# Reading a minibinder interface on a Hahella acetyltransferase

The target is a histone acetyltransferase HPA2/related acetyltransferase from Hahella, or possibly one domain of it: MNDASLAAQLQRIFDDEIPLTRAMALRVDQYDGQALALSAPLANNINDKATAFGGSLYSMCVLSGWGLLTLTLKSHDLKGDIVIQDSQIQFLKPLRDKRLTVRCAFAEPRQVEEFINAYQQRGKARRELVAEILAGGETAVRFTGRYVALKAD

The starting design is a 92-residue minibinder: SLERLVELLRERAPQFAAYGLDVAFLLNILGWDPFGASSASSRRATLGSLEEIYARFEEEFRAEGIPEETIARFRAVFEEIAAEARSDPRFQ

Structure prediction before any mutation:
Amino acid sequence: MNDASLAAQLQRIFDDEIPLTRAMALRVDQYDGQALALSAPLANNINDKATAFGGSLYSMCVLSGWGLLTLTLKSHDLKGDIVIQDSQIQFLKPLRDKRLTVRCAFAEPRQVEEFINAYQQRGKARRELVAEILAGGETAVRFTGRYVALKAD
Amino acid sequence: SLERLVELLRERAPQFAAYGLDVAFLLNILGWDPFGASSASSRRATLGSLEEIYARFEEEFRAEGIPEETIARFRAVFEEIAAEARSDPRFQ
Repeated sequence: MNDASLAAQLQRIFDDEIPLTRAMALRVDQYDGQALALSAPLANNINDKATAFGGSLYSMCVLSGWGLLTLTLKSHDLKGDIVIQDSQIQFLKPLRDKRLTVRCAFAEPRQVEEFINAYQQRGKARRELVAEILAGGETAVRFTGRYVALKAD
Repeated sequence: SLERLVELLRERAPQFAAYGLDVAFLLNILGWDPFGASSASSRRATLGSLEEIYARFEEEFRAEGIPEETIARFRAVFEEIAAEARSDPRFQ
């Protein structure tokens, strides 16, 4: 299954299995094996100050890492449950862009293989991921999440 | 601009879904990089002719085994998008 088909599959998972993402109008924008980009309109995710709601920004960050690892397993024909263990988030500047975009990526290509190998050998794998949301080309949100992949029963 | 094309594709997401085409699939084929303003690939991301863009979709659809009936329905919607884009100076 190529990257475009995997991106479409993730969109169906959001739409069919994670109802909050419909309220956010969350969309999968790009997946290339190393990184995942998601986006959502500000209008669905606005706060009382006409900037992006922090809860939506946090959710976008969490789901970008979750989605990246979900697709990493699927791209290797593996089944598993991805859960977040803990995270940190910094809200560095307000976001007023009409469309909010998050990107999450493996820091290095070898981390993909390390994650897959650990999962296949031990039935679980851990990975820390960084996600960012930009405003005008500058980091507006920085997120770090620690995820666990577990074999489904 | 490529941003405007992306907006037009998103507006038609229900029509595409009715034919079995998810807009995430379409955006991925375009190589849409929303962070592109801050990267080297953004500097190279220029909107080609709408004809060249359609050819990329058609090539990828055939490579993925998309039925010809679905490709024909996509073409019809894409022609509507192209007509709208030609009347919009922001598409330059």

The site combines a helix near the target's N terminus, running from Asp3 to Asp15, with strands carrying Arg27 to Tyr31, Ser39, Arg99, Thr101 to Arg103 and Leu134. Every structure and outcome here is computed, and none has been measured. Each mutant alters the binder and is compared with the incumbent, the best design so far.

## 1. Phe25Ile

What does Phe25Ile do in the binder's second helix? The mutant is predicted to bind worse. Phe25 rests against the target's Ala4, while the isoleucine version cannot be placed reliably. A broad ring may cover this small methyl group better than a shorter, branched side chain.

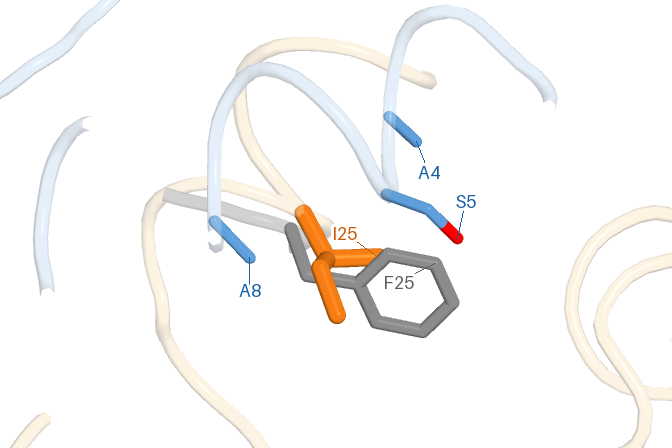
Phe25Ile beside target Ala4, Ser5 and Ala8, with the old side chain gray, the new one orange and target residues blue. Dashes in these pictures mark polar contacts in a single prediction; the text follows the consensus of the predictions, so the two can differ.

## 2. Phe25Val/Glu60Phe

How does Phe25Val fare alongside Glu60Phe in the fifth helix? The pair comes out behind in the prediction, and its position is uncertain. Valine offers the target's Ala4 less surface, and phenylalanine cannot reproduce the glutamate's hydrogen bond to target Asn2. Either loss could matter.

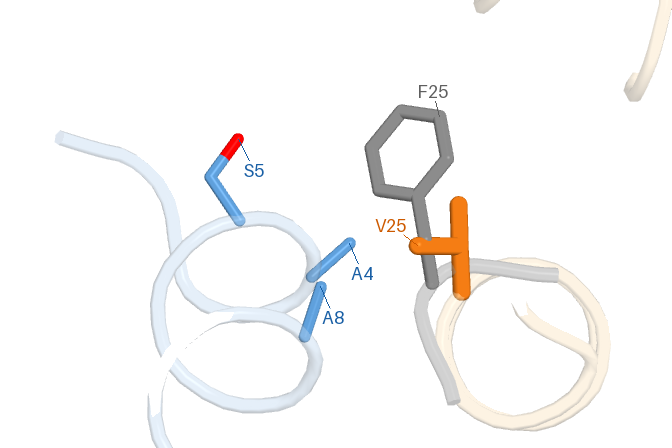
Phe25Val near target Ala4, Ser5 and Ala8.

## 3. Asp22His

Can the loop before the second helix take Asp22His? This mutation is expected to reduce affinity. Asp22 lies against the target's Ala8 and Gln11, with target arginines nearby. The mutant has no dependable binding geometry, but a small acid plausibly suits these surroundings better than a larger, mostly neutral ring.

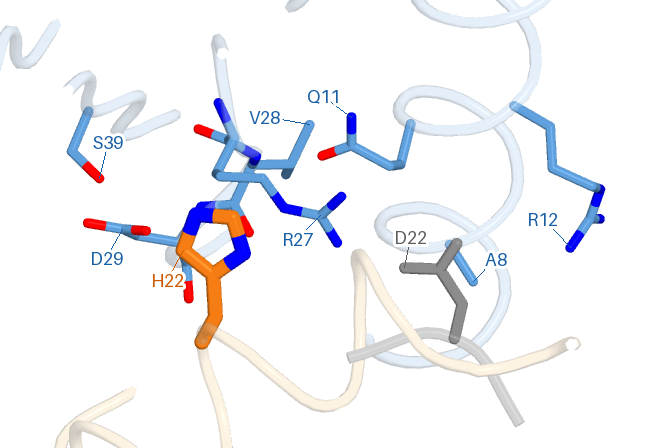
Asp22His laid onto the earlier design's pose, near target Ala8, Gln11, Arg12 and Arg27.

## 4. Asn28Gly

What follows from Asn28Gly in the second helix? It ranks worse. Asn28 touches the target's Ala4 and Ala7 and hydrogen bonds to both Gln30 and the backbone of Tyr31. Glycine has no side chain for that work and may also loosen the helix, which could explain why the model cannot settle on a complex.

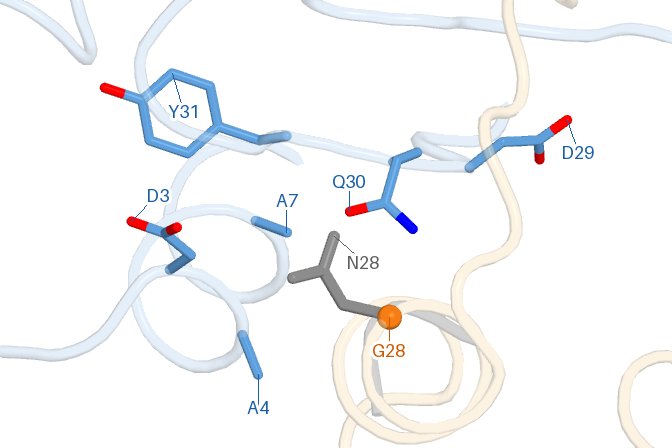
Asn28Gly superimposed on the earlier pose, near target Ala4, Ala7, Gln30 and Tyr31.

## 5. Ala17Arg

What about Ala17Arg in the first helix? The mutant is predicted to bind far better and becomes the incumbent. Alanine made no consistent contact, whereas arginine reaches the target's Asp15 and forms a salt bridge. It also approaches the positive charge of target Arg12, but the new pairing apparently outweighs any repulsion.

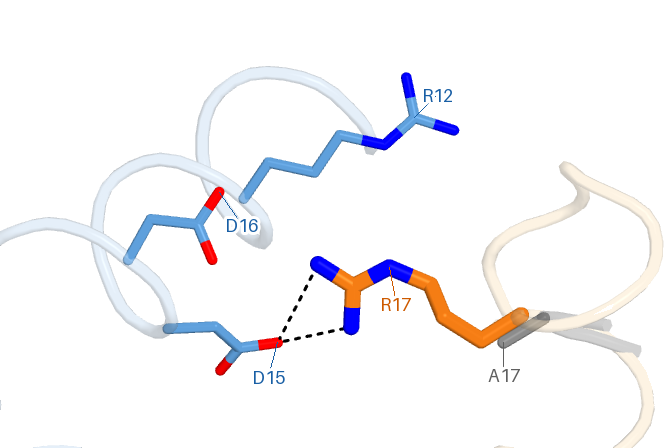
Ala17Arg with target Arg12, Asp15 and Asp16.

## 6. Leu27Glu

How does the second helix respond to Leu27Glu? Affinity is expected to drop sharply. Leu27 leans on the target's Asp29, and the mutant finds no convincing placement. Glutamate would replace a neutral, hydrophobic neighbour with another negative charge, so repulsion is a reasonable suspicion.

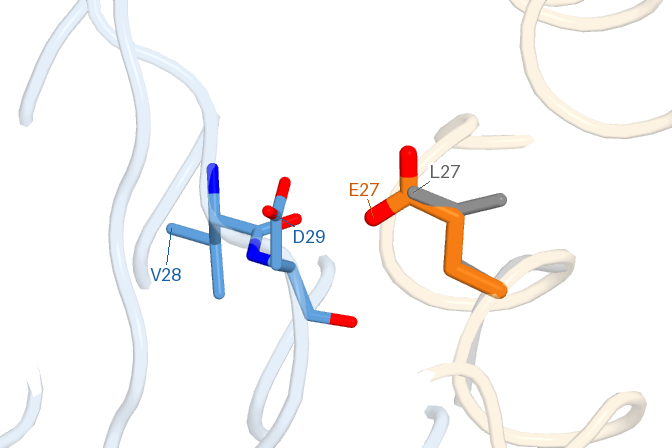
Leu27Glu laid onto the earlier pose, beside target Val28 and Asp29.

## 7. Arg10Tyr/Asp22Tyr/Glu60Gln

Where do Arg10Tyr, Asp22Tyr and Glu60Gln together leave the design? It ranks far worse, without a reliable complex. In the incumbent, Arg10 on the first helix forms a salt bridge with target Asp29, and Asp22 forms one with target Arg27. Tyrosine can supply neither. Glu60 only grazes target Asn2, making it a less likely cause, though the effects cannot be separated.

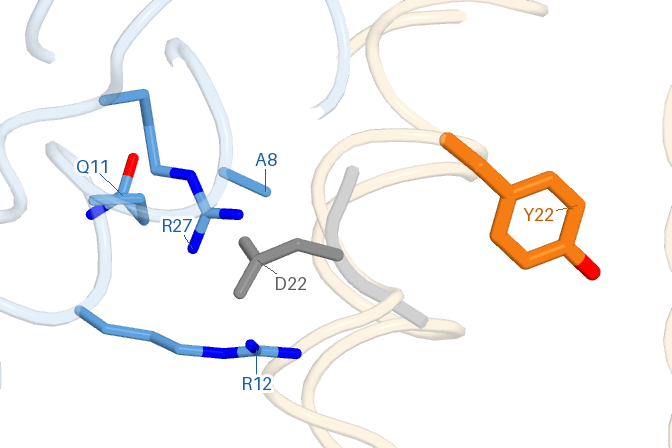
Asp22Tyr superimposed on the earlier pose, near target Ala8, Gln11, Arg12 and Arg27.

## 8. Arg17Gln/Asp22Glu/Glu64Asp

What happens with Arg17Gln, Asp22Glu and, in the fifth helix, Glu64Asp? The mutant comes out far behind in the prediction, and its orientation is unresolved. Glutamine lacks the charge that paired with target Asp15. The other swaps keep their charge but alter reach, which might disturb the fit of position 22 against target Ala8 or the hydrogen bonds from position 64 to target Asn2 and Ser5.

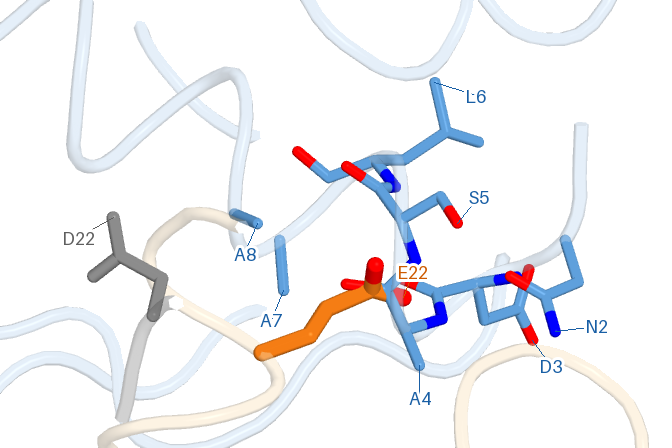
Asp22Glu laid onto the earlier pose, with target residues Asn2 through Ala8.

## 9. Leu21Ile/Ile29Val/Glu64Gln

How do Leu21Ile, Ile29Val and Glu64Gln compare? Together they are expected to enhance affinity, and all three carry forward. Loop position 21 has no lasting contact in either form, and position 29 in the second helix still just brushes target Ala4. Gln64 keeps the hydrogen bond to target Ser5 but loses Asn2, while the binder's Asp22 leaves target Gln11. These contacts do not explain the gain.

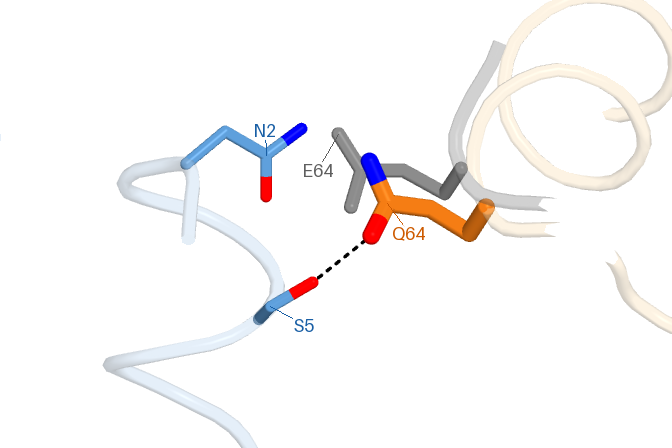
Glu64Gln beside target Asn2 and Ser5.

## 10. Tyr19Val/Gly36Arg

What comes of Tyr19Val in the first helix with Gly36Arg in the third? This mutant ranks better and takes over as incumbent. Neither position steadily touches the target before or after, although the binder's Gln64 regains contact with target Asn2. Replacing glycine might steady the third helix, or arginine might feel the target's Asp32 from a distance. Both are conjectures, and neither mutation is tested alone.

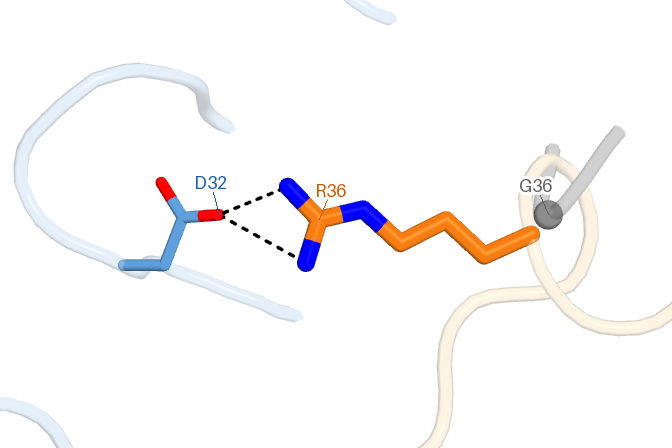
Gly36Arg with target Asp32.

## 11. Asp33Phe/Arg36Met

Now what of Asp33Phe, in the loop before the third helix, with Arg36Met? Binding is predicted to be far worse, and the complex becomes uncertain. Neither original residue holds a regular target contact, so no lost contact accounts for this. Making both charged positions hydrophobic might disturb the stretch that presents the binder's Trp32, Pro34 and Phe35.

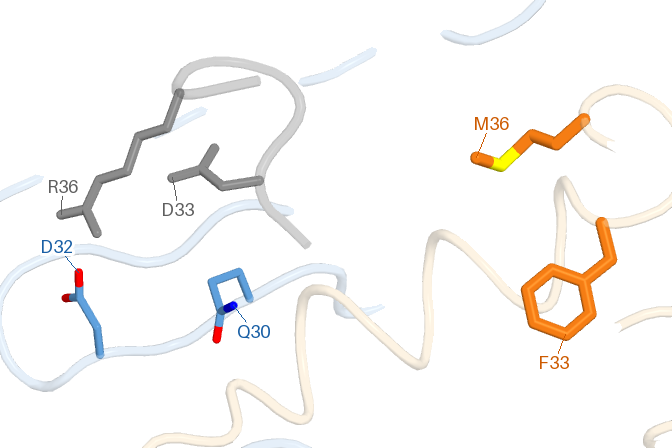
Asp33Phe and Arg36Met superimposed on the earlier pose, near target Gln30 and Asp32.

## 12. Arg10Lys

What does Arg10Lys, one positive residue for another, produce? The mutant ranks far worse. Lysine keeps the salt bridge to target Asp29 and remains near the like charge of target Arg99. However, it loses arginine's hydrogen bond to target Ser39 and its close packing with Arg99. Charge alone seems insufficient here, and arginine's flat guanidinium group probably matters for its shape and its spread of hydrogen bond donors.

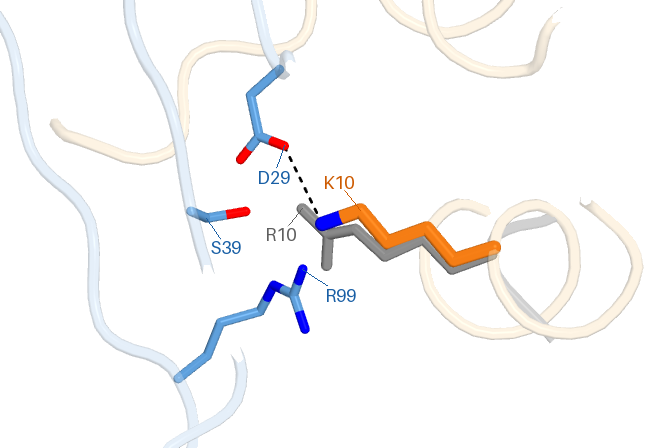
Arg10Lys among target Asp29, Ser39 and Arg99.

## 13. Ala13Ser/Ala24Phe/Gln64Pro

How does the combination of Ala13Ser, Ala24Phe and Gln64Pro do? A large reduction in affinity is expected, with no trustworthy arrangement of the chains. Ala24 in the second helix nestles against target Ala7 and Val28, where a phenyl ring may not fit. Proline could distort the fifth helix where Gln64 meets target Asn2. Ala13 in the first helix only skims target Arg27, though no single mutation can be blamed.

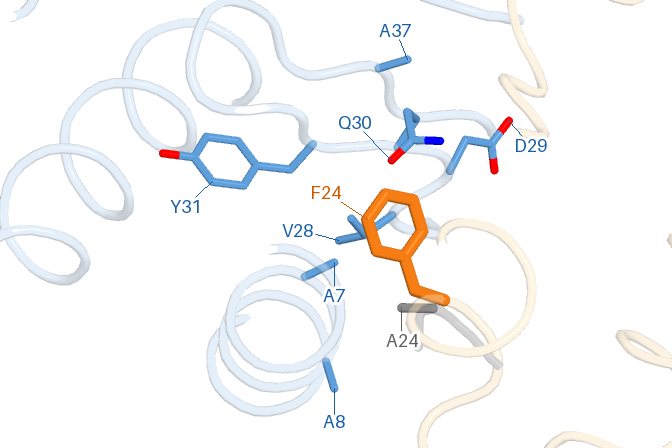
Ala24Phe laid onto the earlier pose, near target Ala7, Val28 and Tyr31.

## 14. Arg10Leu/Ala24Leu/Leu27Val

What is the effect of Arg10Leu, Ala24Leu and Leu27Val? They come out far behind in the prediction, and the binder's placement is doubtful. Leucine at position 10 cannot make arginine's polar links to target Asp29 and Ser39. At position 24 it may crowd target Ala7 and Val28, while valine at 27 has less reach toward Asp29. Any of these could contribute.

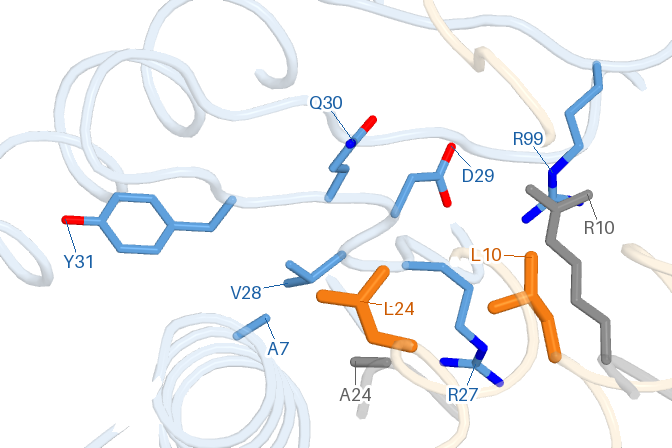
Ala24Leu and Arg10Leu near target Ala7, Val28, Asp29 and Arg99.

## 15. Arg17Lys/Phe25Tyr/Leu27Tyr

Where does Arg17Lys land when joined by Phe25Tyr and Leu27Tyr? The mutant is predicted to bind much worse and yields no secure model. Lysine might still pair with target Asp15, but lacks the flat group of Arg17, which now also lies against target Arg12. The tyrosines add a hydroxyl where Phe25 meets target Ala4 and Ser5, and bulk where Leu27 meets target Asp29. Their separate effects remain unknown.

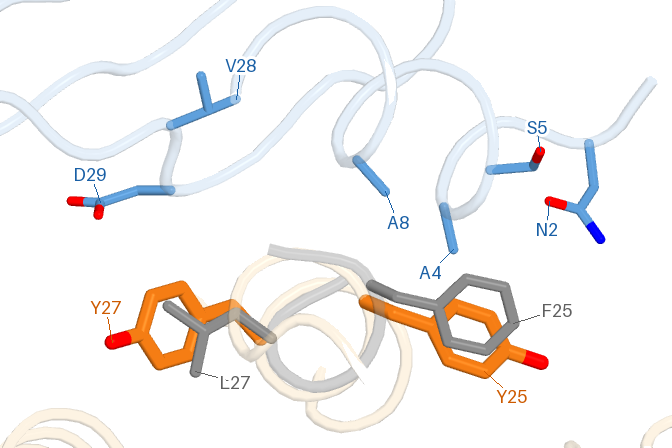
Phe25Tyr and Leu27Tyr superimposed on the earlier pose, near target Ala4, Ser5 and Asp29.

## 16. Arg10Tyr/Phe25Val/Gly31Asn

How about Arg10Tyr, Phe25Val and the loop mutation Gly31Asn? This set ranks far worse and cannot be positioned with confidence. It removes the arginine that pairs with target Asp29 and the ring that covers target Ala4 and Ser5, echoing earlier losses at both positions. Gly31 has only a glancing contact with target Gln30, and asparagine's own effect is hidden by the other changes.

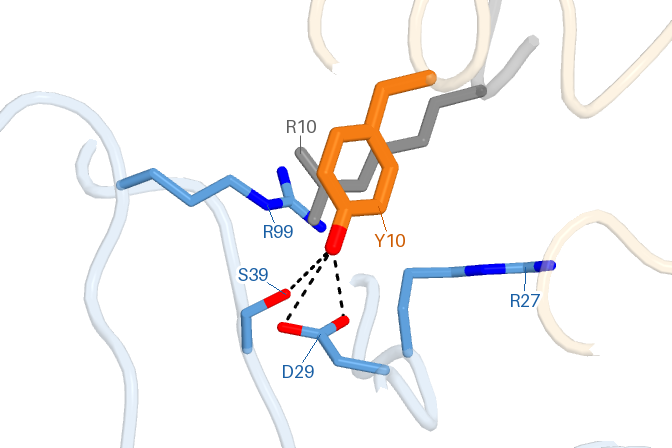
Arg10Tyr laid onto the earlier pose, among target Arg27, Asp29, Ser39 and Arg99.

## 17. Ala13Ser/Arg17Ala

What do Ala13Ser and Arg17Ala do together? They are expected to reduce affinity, so the incumbent stays. Serine brushes target Arg27 just as alanine did, but position 17 loses its contacts with target Asp15 and Arg12. The binder's Asp22 also switches its salt bridge from target Arg12 to Arg27, touching Gln11 and nearing the like charge of Asp15. Losing Arg17 is the likelier cause, given the earlier gain from adding it alone.

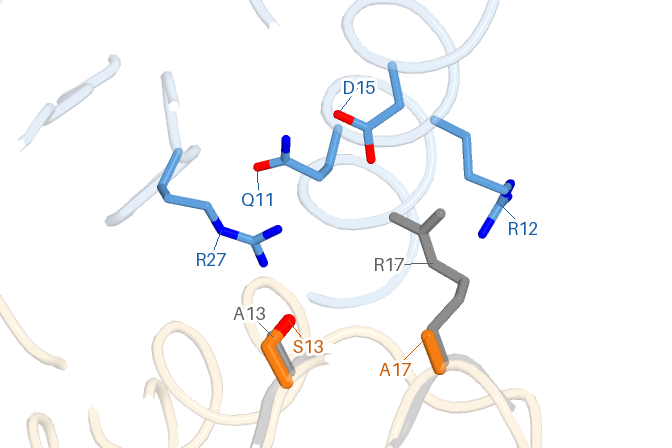
Arg17Ala and Ala13Ser with target Gln11, Arg12, Asp15 and Arg27.

## What this target wants

The best design is mutant 10, which carries Ala17Arg/Tyr19Val/Leu21Ile/Ile29Val/Gly36Arg/Glu64Gln. It is predicted to bind far better than the start, with a confidently modelled interface.

Its sequence is: SLERLVELLRERAPQFRAVGIDVAFLLNVLGWDPFRASSASSRRATLGSLEEIYARFEEEFRAQGIPEETIARFRAVFEEIAAEARSDPRFQ

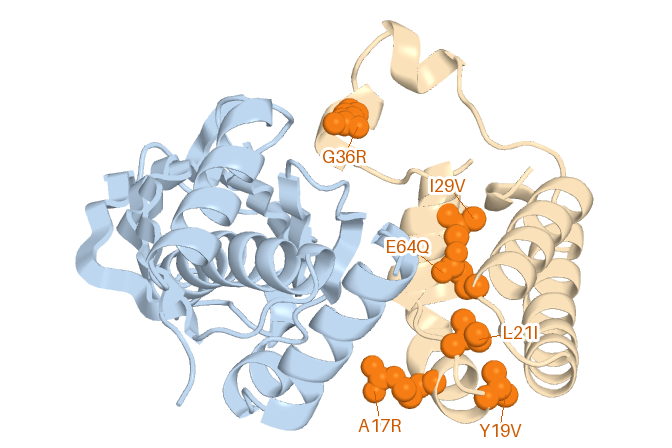
The final complex, with the target pale blue, the binder pale orange and side chains that differ from the start as orange spheres.

The predictions favor arginine at binder positions 10 and 17. Arg10 engages target Asp29, Ser39 and Arg99, and Arg17 reaches target Asp15. They also favor a short acid at 22 near the target's arginines, an aromatic ring at 25 over target Ala4, leucine at 27 beside target Asp29, and asparagine at 28 for hydrogen bonds to target Gln30 and the nearby backbone. A small residue at 24 looks preferable, though larger ones appear only in combinations.

The binder's Trp32 meets target Asp29 and Gln30, Pro34 meets target Thr101, and Phe35 covers target Thr101 to Arg103 and Leu134. These binder residues are never mutated, so their importance is inferred from the structure. Polar residues at binder positions 60 and 64 complete the edge at target Asn2.

The clearest things to avoid, by these predictions, are lysine at 10, histidine at 22, isoleucine at 25, glutamate at 27 and glycine at 28. Combinations that add bulk at 24, or make both 33 and 36 hydrophobic, are also disfavored.